# Binder design against ribonuclease P protein component

The target is the ribonuclease P protein component from Prevotellaceae.

Target sequence: MSEQKTFTLPKQERLCSRTLIEQLFLGHSQHKKEWPVRVVYQVVKRKDEDDAQAEVLMSVSKRYFKRAVKRNLVKRQLRESYRLHKAILTDVLALHPDTKILIAFIWLSGQTYDSVKVEKAVKAALEKIVDSLEQ

Starting minibinder sequence: QLSPAQERRLAELRPAFFELMRGAGGGAIFELFEPDLSEDEEDAAFAAWIEGLSEAQARRSFASWSNVFEDEQPEAARRVRRLLRQ

Predicted starting complex, target first:
């Protein structure tokens, strides 16, 4: 009984295009903060129904953690948190089939936190994004 | 292609913006770079990427990111905004 649920994060939902990352950085992006996470996001045109509704990346700076092990731990926490709660966002985006959202999750802290705290921040950030889209 | 006046304005803005983003943890842009770069290599790659921005791209992006990271880097953000008004 294996199903593809909203909790998976397939390759198409990963923001890795240089052009789109540059667009997110250089374009008119919105931002919301839920300590220890900030989201920076931009609504773009969705190519067709096979295109993803959202593409995300997780950014954890070497400034905060010199060791890759810690940066990768935080990135995994962010990805798992998004995977568990992405339906908050994608359910709303289903009502707008010609739009796609690009999101960068940016870590703001020099320390790690337990997964529950990270999950709460990611969920709240997604709720704030949805609130801004419904304006 | 930059005029001499544009180049002078960017020469002051680029280091200020570099410091803002380095101090704030860099935002999404560091995901453009190879994951295994050293900090010095990453700094060099980011500085080179900044050098490649047109004046219009730089002014809009630097204004936007100074607002994004004002809480985390208030002095650096204020410096960037001050230089943008020049």
């Amino acid at each position: 009984m294996s199903e593809q649920k909203t909790f998976t994060l397939p390759k198409q939902e990963r923001l890795c295009s240089r052009t789109l990352i540059e667009q997110l950085f250089l374009g008119h992006s919105q931002h919301k903060k839920e300590w220890p996470v900030r989201v920076v996001y931009q609504v773009v045109k969705r190519k067709d129904e096979d295109d993803a509704q959202a593409e995300v990346l997780m950014s954890v700076s070497k400034r905060y953690f010199k060791r890759a092990v810690k940066r990768n731990l935080v990135k995994r926490q962010l990805r798992e948190s998004y995977r568990l709660h992405k339906a908050i966002l994608t359910d709303v985006l289903a009502l707008h089939p010609d739009t796609k959202i690009l999101i960068a999750f940016i870590w703001l802290s020099g320390q790690t936190y337990d997964s529950v705290k990270v999950e709460k921040a990611v969920k709240a950030a997604l709720e704030k994004i949805v609130d801004s889209l419904e304006q | 292609q930059l005029s001499p006046a544009q180049e002078r304005r960017l020469a002051e803005l680029r280091p200020a913006f570099f410091e803002l983003m380095r101090g704030a943890g860099g935002g999404a842009i560091f995901e453009l770079f190879e994951p295994d770069l050293s900090e010095d290599e990453e700094d060099a790659a980011f500085a080179a990427w900044i050098e490649g921005l047109s004046e219009a791209q730089a002014r809009r992006s630097f204004a936007s990111w100074s607002n994004v990271f004002e809480d985390e880097q208030p002095e650096a953000a204020r410096r960037v905004r001050r230089l943008l008004r020049q």

All structures and effects on binding described here come from a prediction model, with no laboratory measurement behind them.

## Helix 3 and the edges of the interface

Problem: What does I50L, in the binder's third helix, do to the starting design?

Solution: Computed binding goes up, and this mutant becomes the working design. Neither isoleucine nor leucine touches the target consistently here. Binder Gly25 gains a backbone hydrogen bond to target Ser61, so the benefit may be indirect.

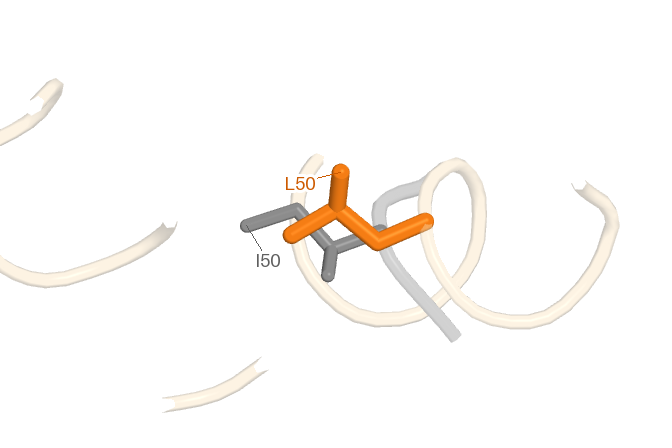
I50L has no target residue near enough to draw; close-ups show old side chains in gray, new ones in orange and target residues in blue. These views use one predicted model apiece and draw its polar contacts as dashes; some don't hold up in repeat predictions, and the text doesn't count them.

Problem: How does G23L+R60Q, in helices 1 and 4, compare?

Solution: The score is essentially unchanged, so the working design stays. Binder position 23 makes no lasting contact as glycine or leucine. Gln60 lies against target His28, as arginine does, and adds a hydrogen bond to the target's Leu26 backbone without apparent net benefit.

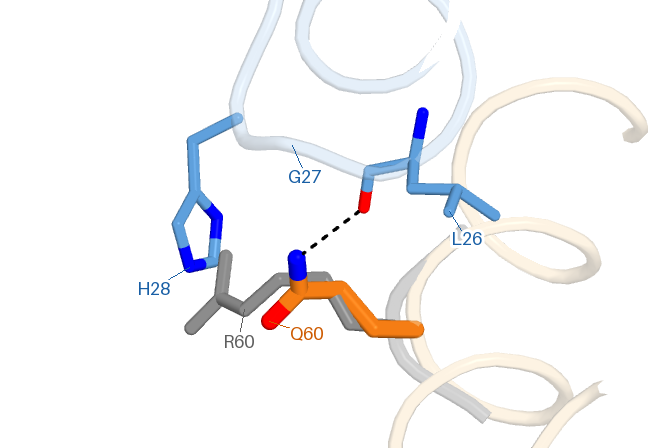
R60Q beside target Leu26, Gly27 and His28.

Problem: What if the pairing is G25Y+R60Q, which alters the loop after helix 1?

Solution: This mutant is expected to be a weaker binder and is set aside. Binder Gln60 touches and hydrogen-bonds to target His28. Tyr25 reaches target Phe25, but the glycine's backbone bond to target Ser61 disappears and the binder shifts. Since R60Q is tolerated in the previous mutant, suspicion falls on the tyrosine, whose bulk may not suit this loop.

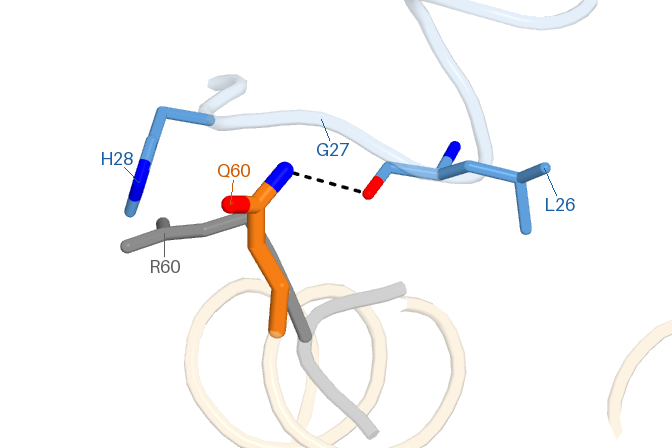
R60Q with target Leu26, Gly27 and His28.

## Helix 4 and the target's strands

Problem: What follows from S61L+V68Q, both in helix 4?

Solution: The modelled interaction gets much weaker, and neither replacement is kept. Binder Ser61 hydrogen-bonds to the target's Phe25 backbone and rests against its Leu26, whereas leucine only grazes them. Binder Trp65 loses its bond to that backbone too. Gln68 trades valine's packing against target Arg38 for an extra hydrogen bond. Crowding at 61 and polarity at 68 could both contribute.

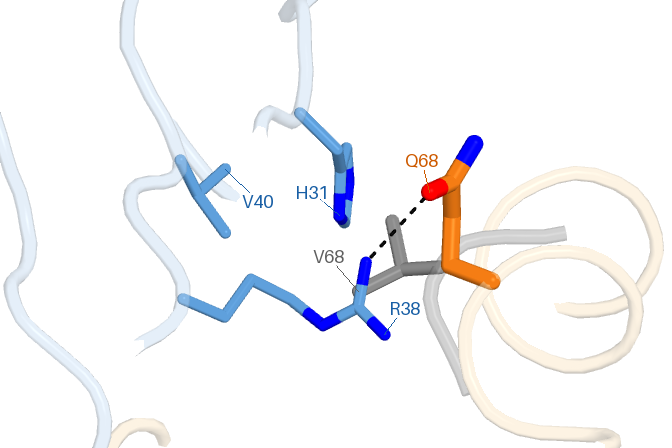
V68Q near target His31, Arg38 and Val40.

Problem: And S64F+N67S, in the same helix?

Solution: The pair is superior by the score and joins the working design. Binder Ser64 only brushes target Ser29, while phenylalanine spreads across target Gly27, Ser29, Gln30, His31 and Val40. Ser67 hydrogen-bonds to target His31, which the asparagine scarcely reaches. Covering more surface and adding a polar anchor are both plausible benefits, though their shares cannot be separated.

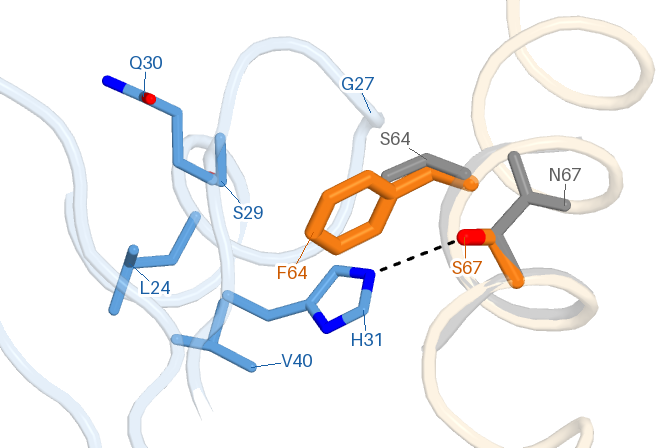
S64F+N67S with target Gly27, Ser29, Gln30, His31 and Val40.

## The surface around target Phe25

Problem: Can leucine stand in for phenylalanine in helix 1, as F17L?

Solution: Computed binding goes down, so binder Phe17 stays. Its ring meets target Phe25, while leucine makes no persistent contact. With only one replacement involved, the likely lesson is that this position needs the reach or flat face of an aromatic ring.

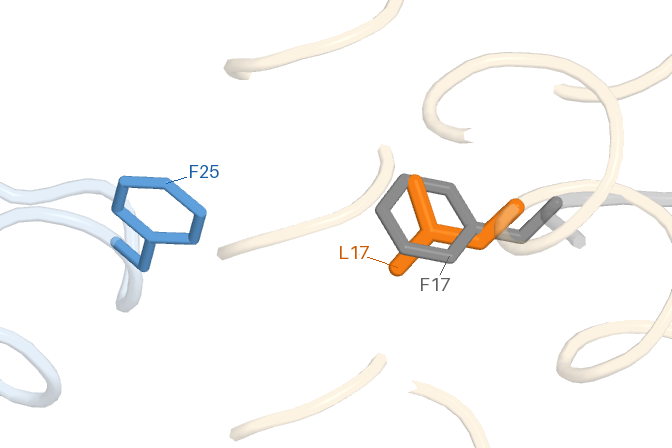
F17L next to target Phe25.

Problem: How does I29V+F33Y+E72K fare, across helices 2 and 4?

Solution: It is computed to be unfavorable and is dropped. Binder Val29 still touches target Phe25, and Tyr33 preserves the contacts with target Arg18 and Ile21. The conspicuous change is at binder position 72, where glutamate forms salt bridges with target Lys33 and Arg38. Lysine loses both and hydrogen-bonds to the target's Leu108 backbone. Bringing positive charge to a positive patch is the likeliest cost.

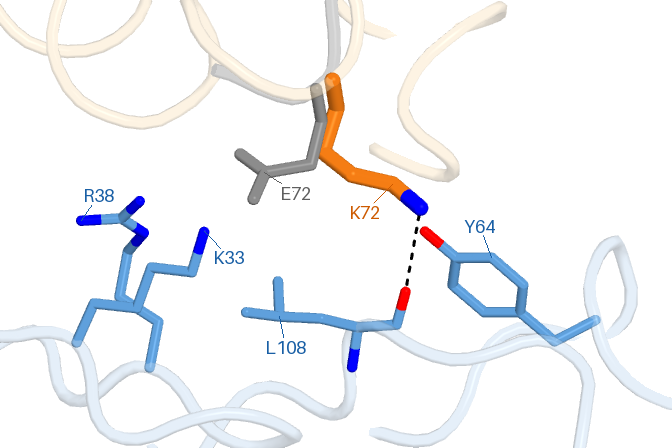
E72K among target Lys33, Arg38, Tyr64 and Leu108.

Problem: What about I29L+E42Y+W65F, spread over three helices?

Solution: This mutant is inferior by the score and goes no further. Binder Leu29 still meets target Phe25, but Tyr42 gives up glutamate's salt bridge to target Lys62. Binder Trp65 covers target Phe25, Val40 and Ile106 and hydrogen-bonds to the Phe25 backbone. Phenylalanine, smaller and lacking the indole NH, retains only the Phe25 packing. Either loss could matter.

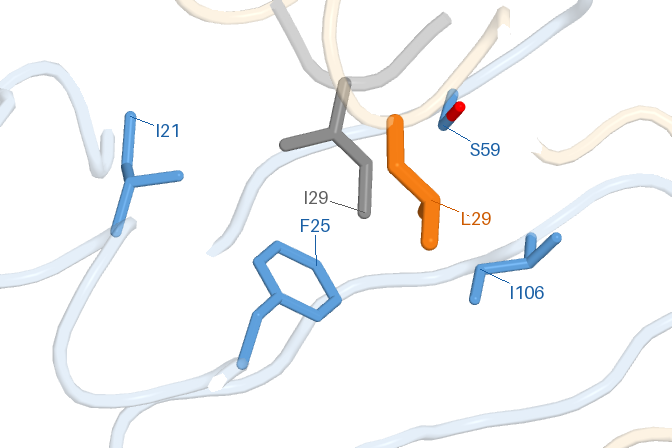
I29L with target Ile21, Phe25, Ser59 and Ile106.

Problem: Where does G25E+W49V+F69M leave the design?

Solution: Computed binding falls sharply, and the working design stands. Binder Trp49 lies across target Glu22, Phe25 and Leu26 and hydrogen-bonds to Glu22, but valine hardly reaches this helix. Met69 loses phenylalanine's contact with target Ile106. Binder Glu25 picks up Ile106 and a salt bridge to target Arg38, apparently too little to offset removing two aromatic side chains.

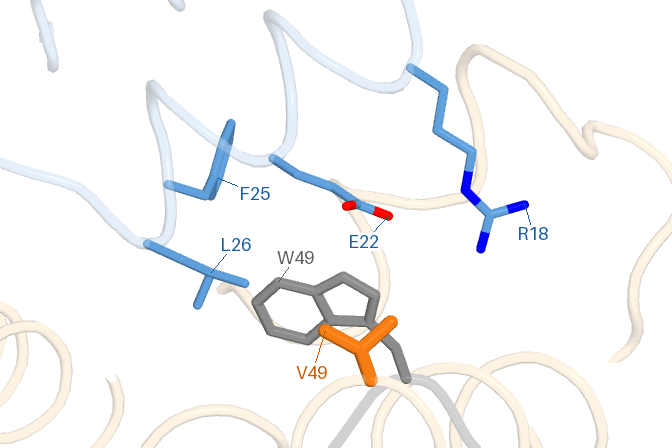
W49V facing target Arg18, Glu22, Phe25 and Leu26.

## Contacts along helices 2 to 4

Problem: What is the effect of F33Y+E42T+F64M?

Solution: The modelled interaction holds about level, and the working design is retained. Binder Tyr33 again meets target Arg18 and Ile21. Met64 covers target Ser29, His31 and Val40, much of phenylalanine's footprint. Thr42 loses the salt bridge to target Lys62, while binder Glu31 comes to rest against that lysine. The bridge therefore seems dispensable, at least in this combination.

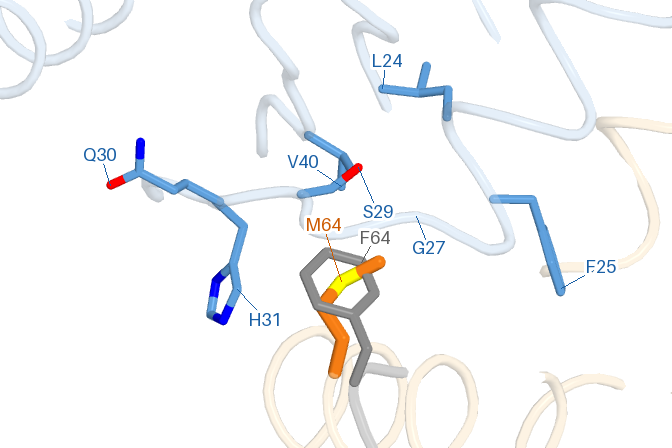
F64M over target Ser29, His31 and Val40.

Problem: How does S38D+V68G+F69M, in a loop and helix 4, turn out?

Solution: A weaker binder is expected, so all three are discarded. Binder position 38 has little contact as serine and none that lasts as aspartate. Gly68 keeps the backbone bond to target Arg38 but has no side chain to cover target His31, Arg38 and Val40. Met69 again misses target Ile106. Thinner packing against the target's strands is the probable explanation.

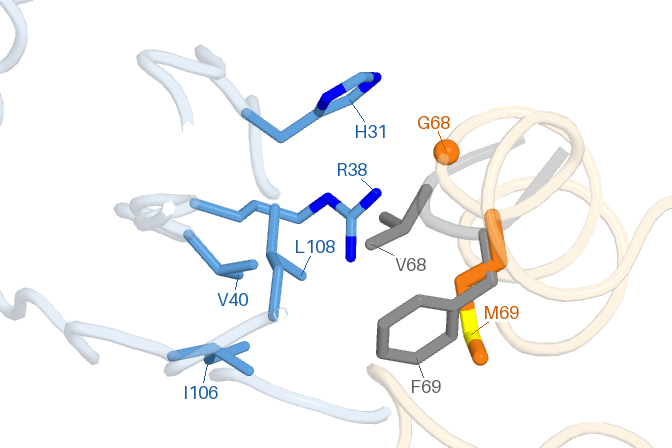
V68G+F69M with target His31, Arg38, Val40, Ile106 and Leu108.

Problem: What happens with G23R+W49F+S61A?

Solution: The modelled interaction gets stronger, and all three enter the working design. Binder Arg23 gains a backbone hydrogen bond to target Arg63. Phe49 still covers target Glu22, Phe25 and Leu26, and Ala61 still touches Leu26, although each gives up a hydrogen bond. Binder Phe30 now meets target Ile21. A closer nonpolar fit may outweigh the lost bonds, but no single replacement can be credited.

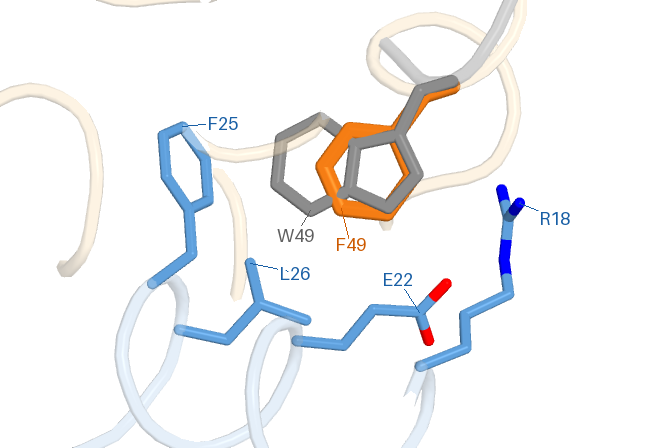
W49F against target Arg18, Glu22, Phe25 and Leu26.

## The target's Ile21 to Leu26 stretch

Problem: How does I29T+L32F+A61L compare with this working design?

Solution: It is inferior by the score and is not adopted. Binder Ile29 spans target Ile21, Phe25 and Leu57, while the smaller, more polar threonine reaches only Phe25. Phe32 exchanges target Cys16 for Leu57 and Met58, and Leu61 still touches target Leu26. Binder Phe17 and Met21 both lose target Phe25, suggesting that the hydrophobic cluster loosens.

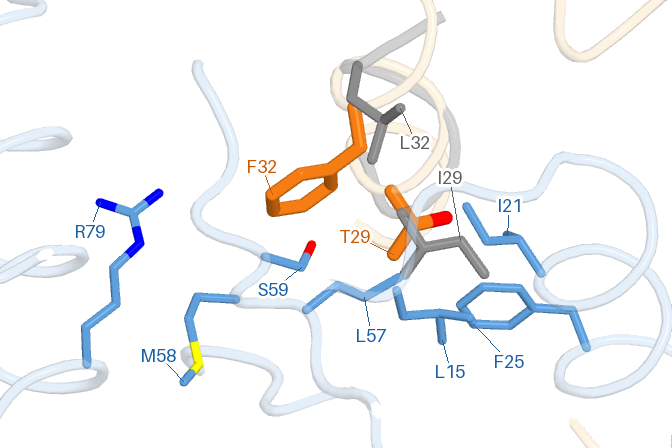
I29T+L32F near target Ile21, Phe25, Leu57 and Met58.

Problem: What does A61W do alone?

Solution: It is computed to be strongly unfavorable, so alanine remains. Tryptophan keeps the contact with target Leu26, touches target Phe25 and hydrogen-bonds to its backbone. Yet binder Phe17 and Met21 lose that phenylalanine, and binder Ile29 loses target Leu57. The large ring probably wedges the surfaces apart, consistent with the decline in both mutants carrying leucine here.

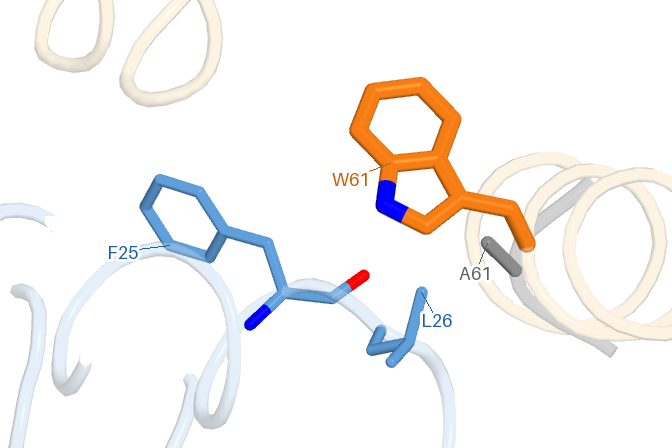
A61W beside target Phe25 and Leu26.

## Aromatic and charged positions in helices 3 and 4

Problem: What comes of adding one hydroxyl group, through F64Y?

Solution: Computed binding decreases, and binder Phe64 is kept. Tyrosine covers a similar surface and adds hydrogen bonds to the backbone of target Ser29 and Gln30. However, binder Ser67 loses its bond to target His31, and binder Phe49 loses target Leu26. Accommodating the hydroxyl may displace neighboring contacts worth more than the new ones.

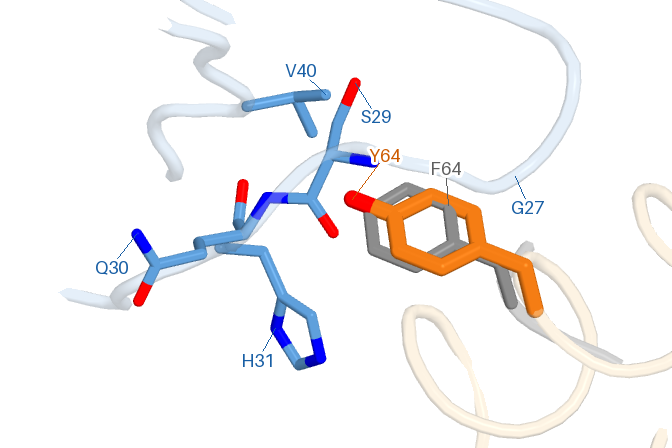
F64Y with target Gly27, Ser29, Gln30, His31 and Val40.

Problem: How does F49W+R60T+F69I, which restores the original tryptophan, perform?

Solution: This mutant is expected to be a far weaker binder and is rejected. The binder shifts, and of the target's Glu22, Phe25 and Leu26, Trp49 holds only the last. Thr60 touches target Gly27 and His28, while Ile69 loses phenylalanine's contacts with target Ile106 and Leu108. Tryptophan fits position 49 in earlier designs, so the cause may lie at 69 or in the combination.

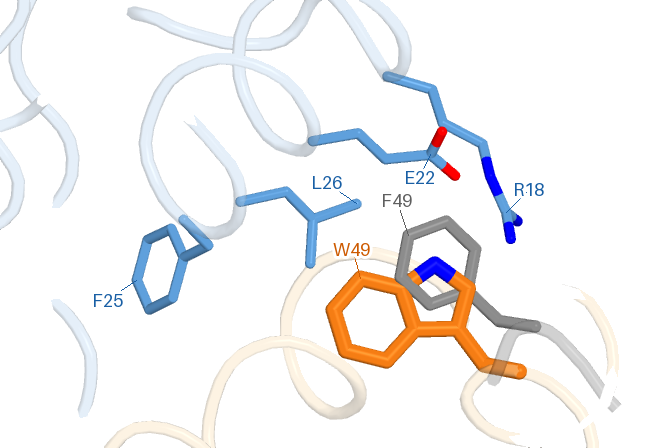
F49W near target Arg18, Glu22, Phe25 and Leu26.

Problem: What results from E42K+F46L, both in helix 3?

Solution: The modelled interaction weakens, leaving the working design unchanged. Binder Lys42 puts a positive charge beside target Lys62, where glutamate forms a salt bridge. Leu46 still touches target Phe25, though without a ring. Because neutral threonine is tolerated at 42 in another mutant, repulsion is a likelier culprit than the missing bridge, and the leucine may contribute.

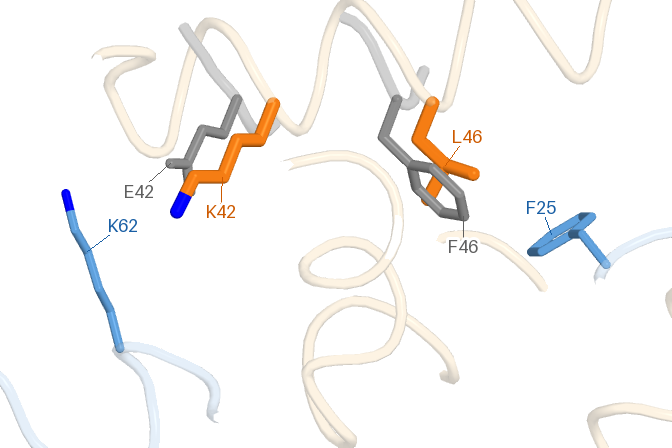
E42K+F46L with target Phe25 and Lys62.

## Aliphatic positions in helices 2 and 4

Problem: What does I29A+V68I, one side chain smaller and one larger, produce?

Solution: Computed binding goes down, and neither is carried forward. Binder Ala29 retains target Phe25 but loses target Ile21 and Leu57. Ile68 keeps its contacts with target His31 and Arg38 yet misses target Val40, despite its extra carbon. Both positions seem sensitive to shape, though their effects are not isolated.

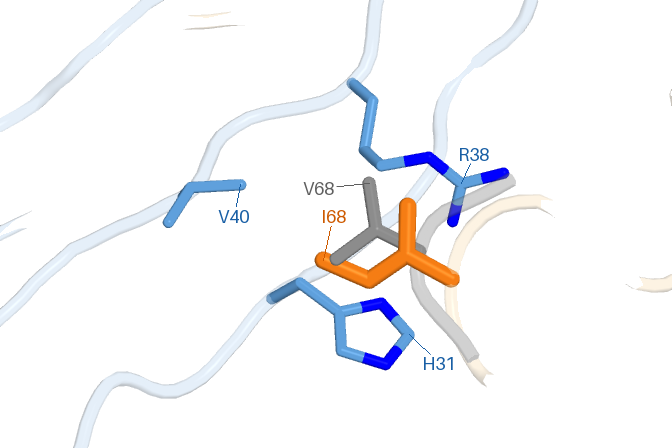
V68I beside target His31, Arg38 and Val40.

## What the target asks of a binder

The best design carries G23R+W49F+I50L+S61A+S64F+N67S. It is far superior to the start by the score, and its interface is predicted with confidence.

Final sequence: QLSPAQERRLAELRPAFFELMRRAGGGAIFELFEPDLSEDEEDAAFAAFLEGLSEAQARRAFAFWSSVFEDEQPEAARRVRRLLRQ

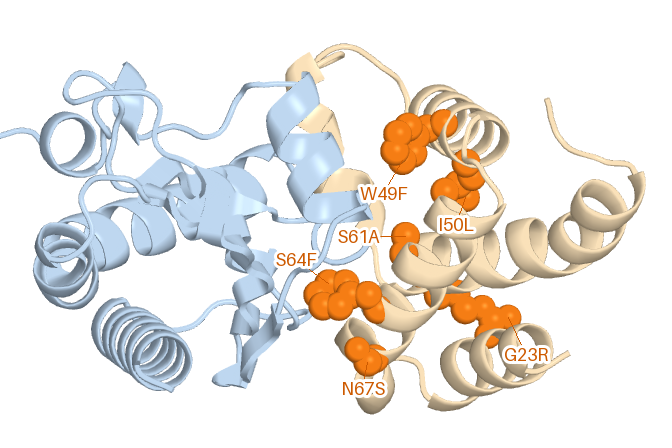
The whole final complex, with the target in pale blue, the binder in pale orange and side chains that differ from the start as orange spheres.

The predictions favor a hydrophobic enclosure of target Phe25, built from binder Phe17, Met21, Ile29, Phe30, Phe46, Phe49 and Trp65. They favor a ring at binder positions 17 and 49, isoleucine at 29, and a small residue, alanine or serine, at 61 beside target Leu26. Leucine at 50 helps without touching the target.

Along the target's strands, the preferred binder residues are Phe64, Trp65, Val68 and Phe69, which together cover target His31, Val40 and Ile106, with binder Ser67 hydrogen-bonding to His31. Methionine appears tolerable at 64. Acidic side chains suit the positive rim: binder Asp71 and Glu72 pair with target Lys33 and Arg38, Glu31 with target Lys75, Glu39 with target Lys66, and Glu42, less critically, with target Lys62.

The predictions argue against bulk at binder position 61 and tyrosine at 64. With less certainty, since these replacements come only in combinations, they also disfavor lysine at 42 or 72, large residues at 25, and departures from Ile29, Trp65, Val68 or Phe69. An added hydrogen bond is not in itself a computed gain, especially when the packing around target Phe25 suffers.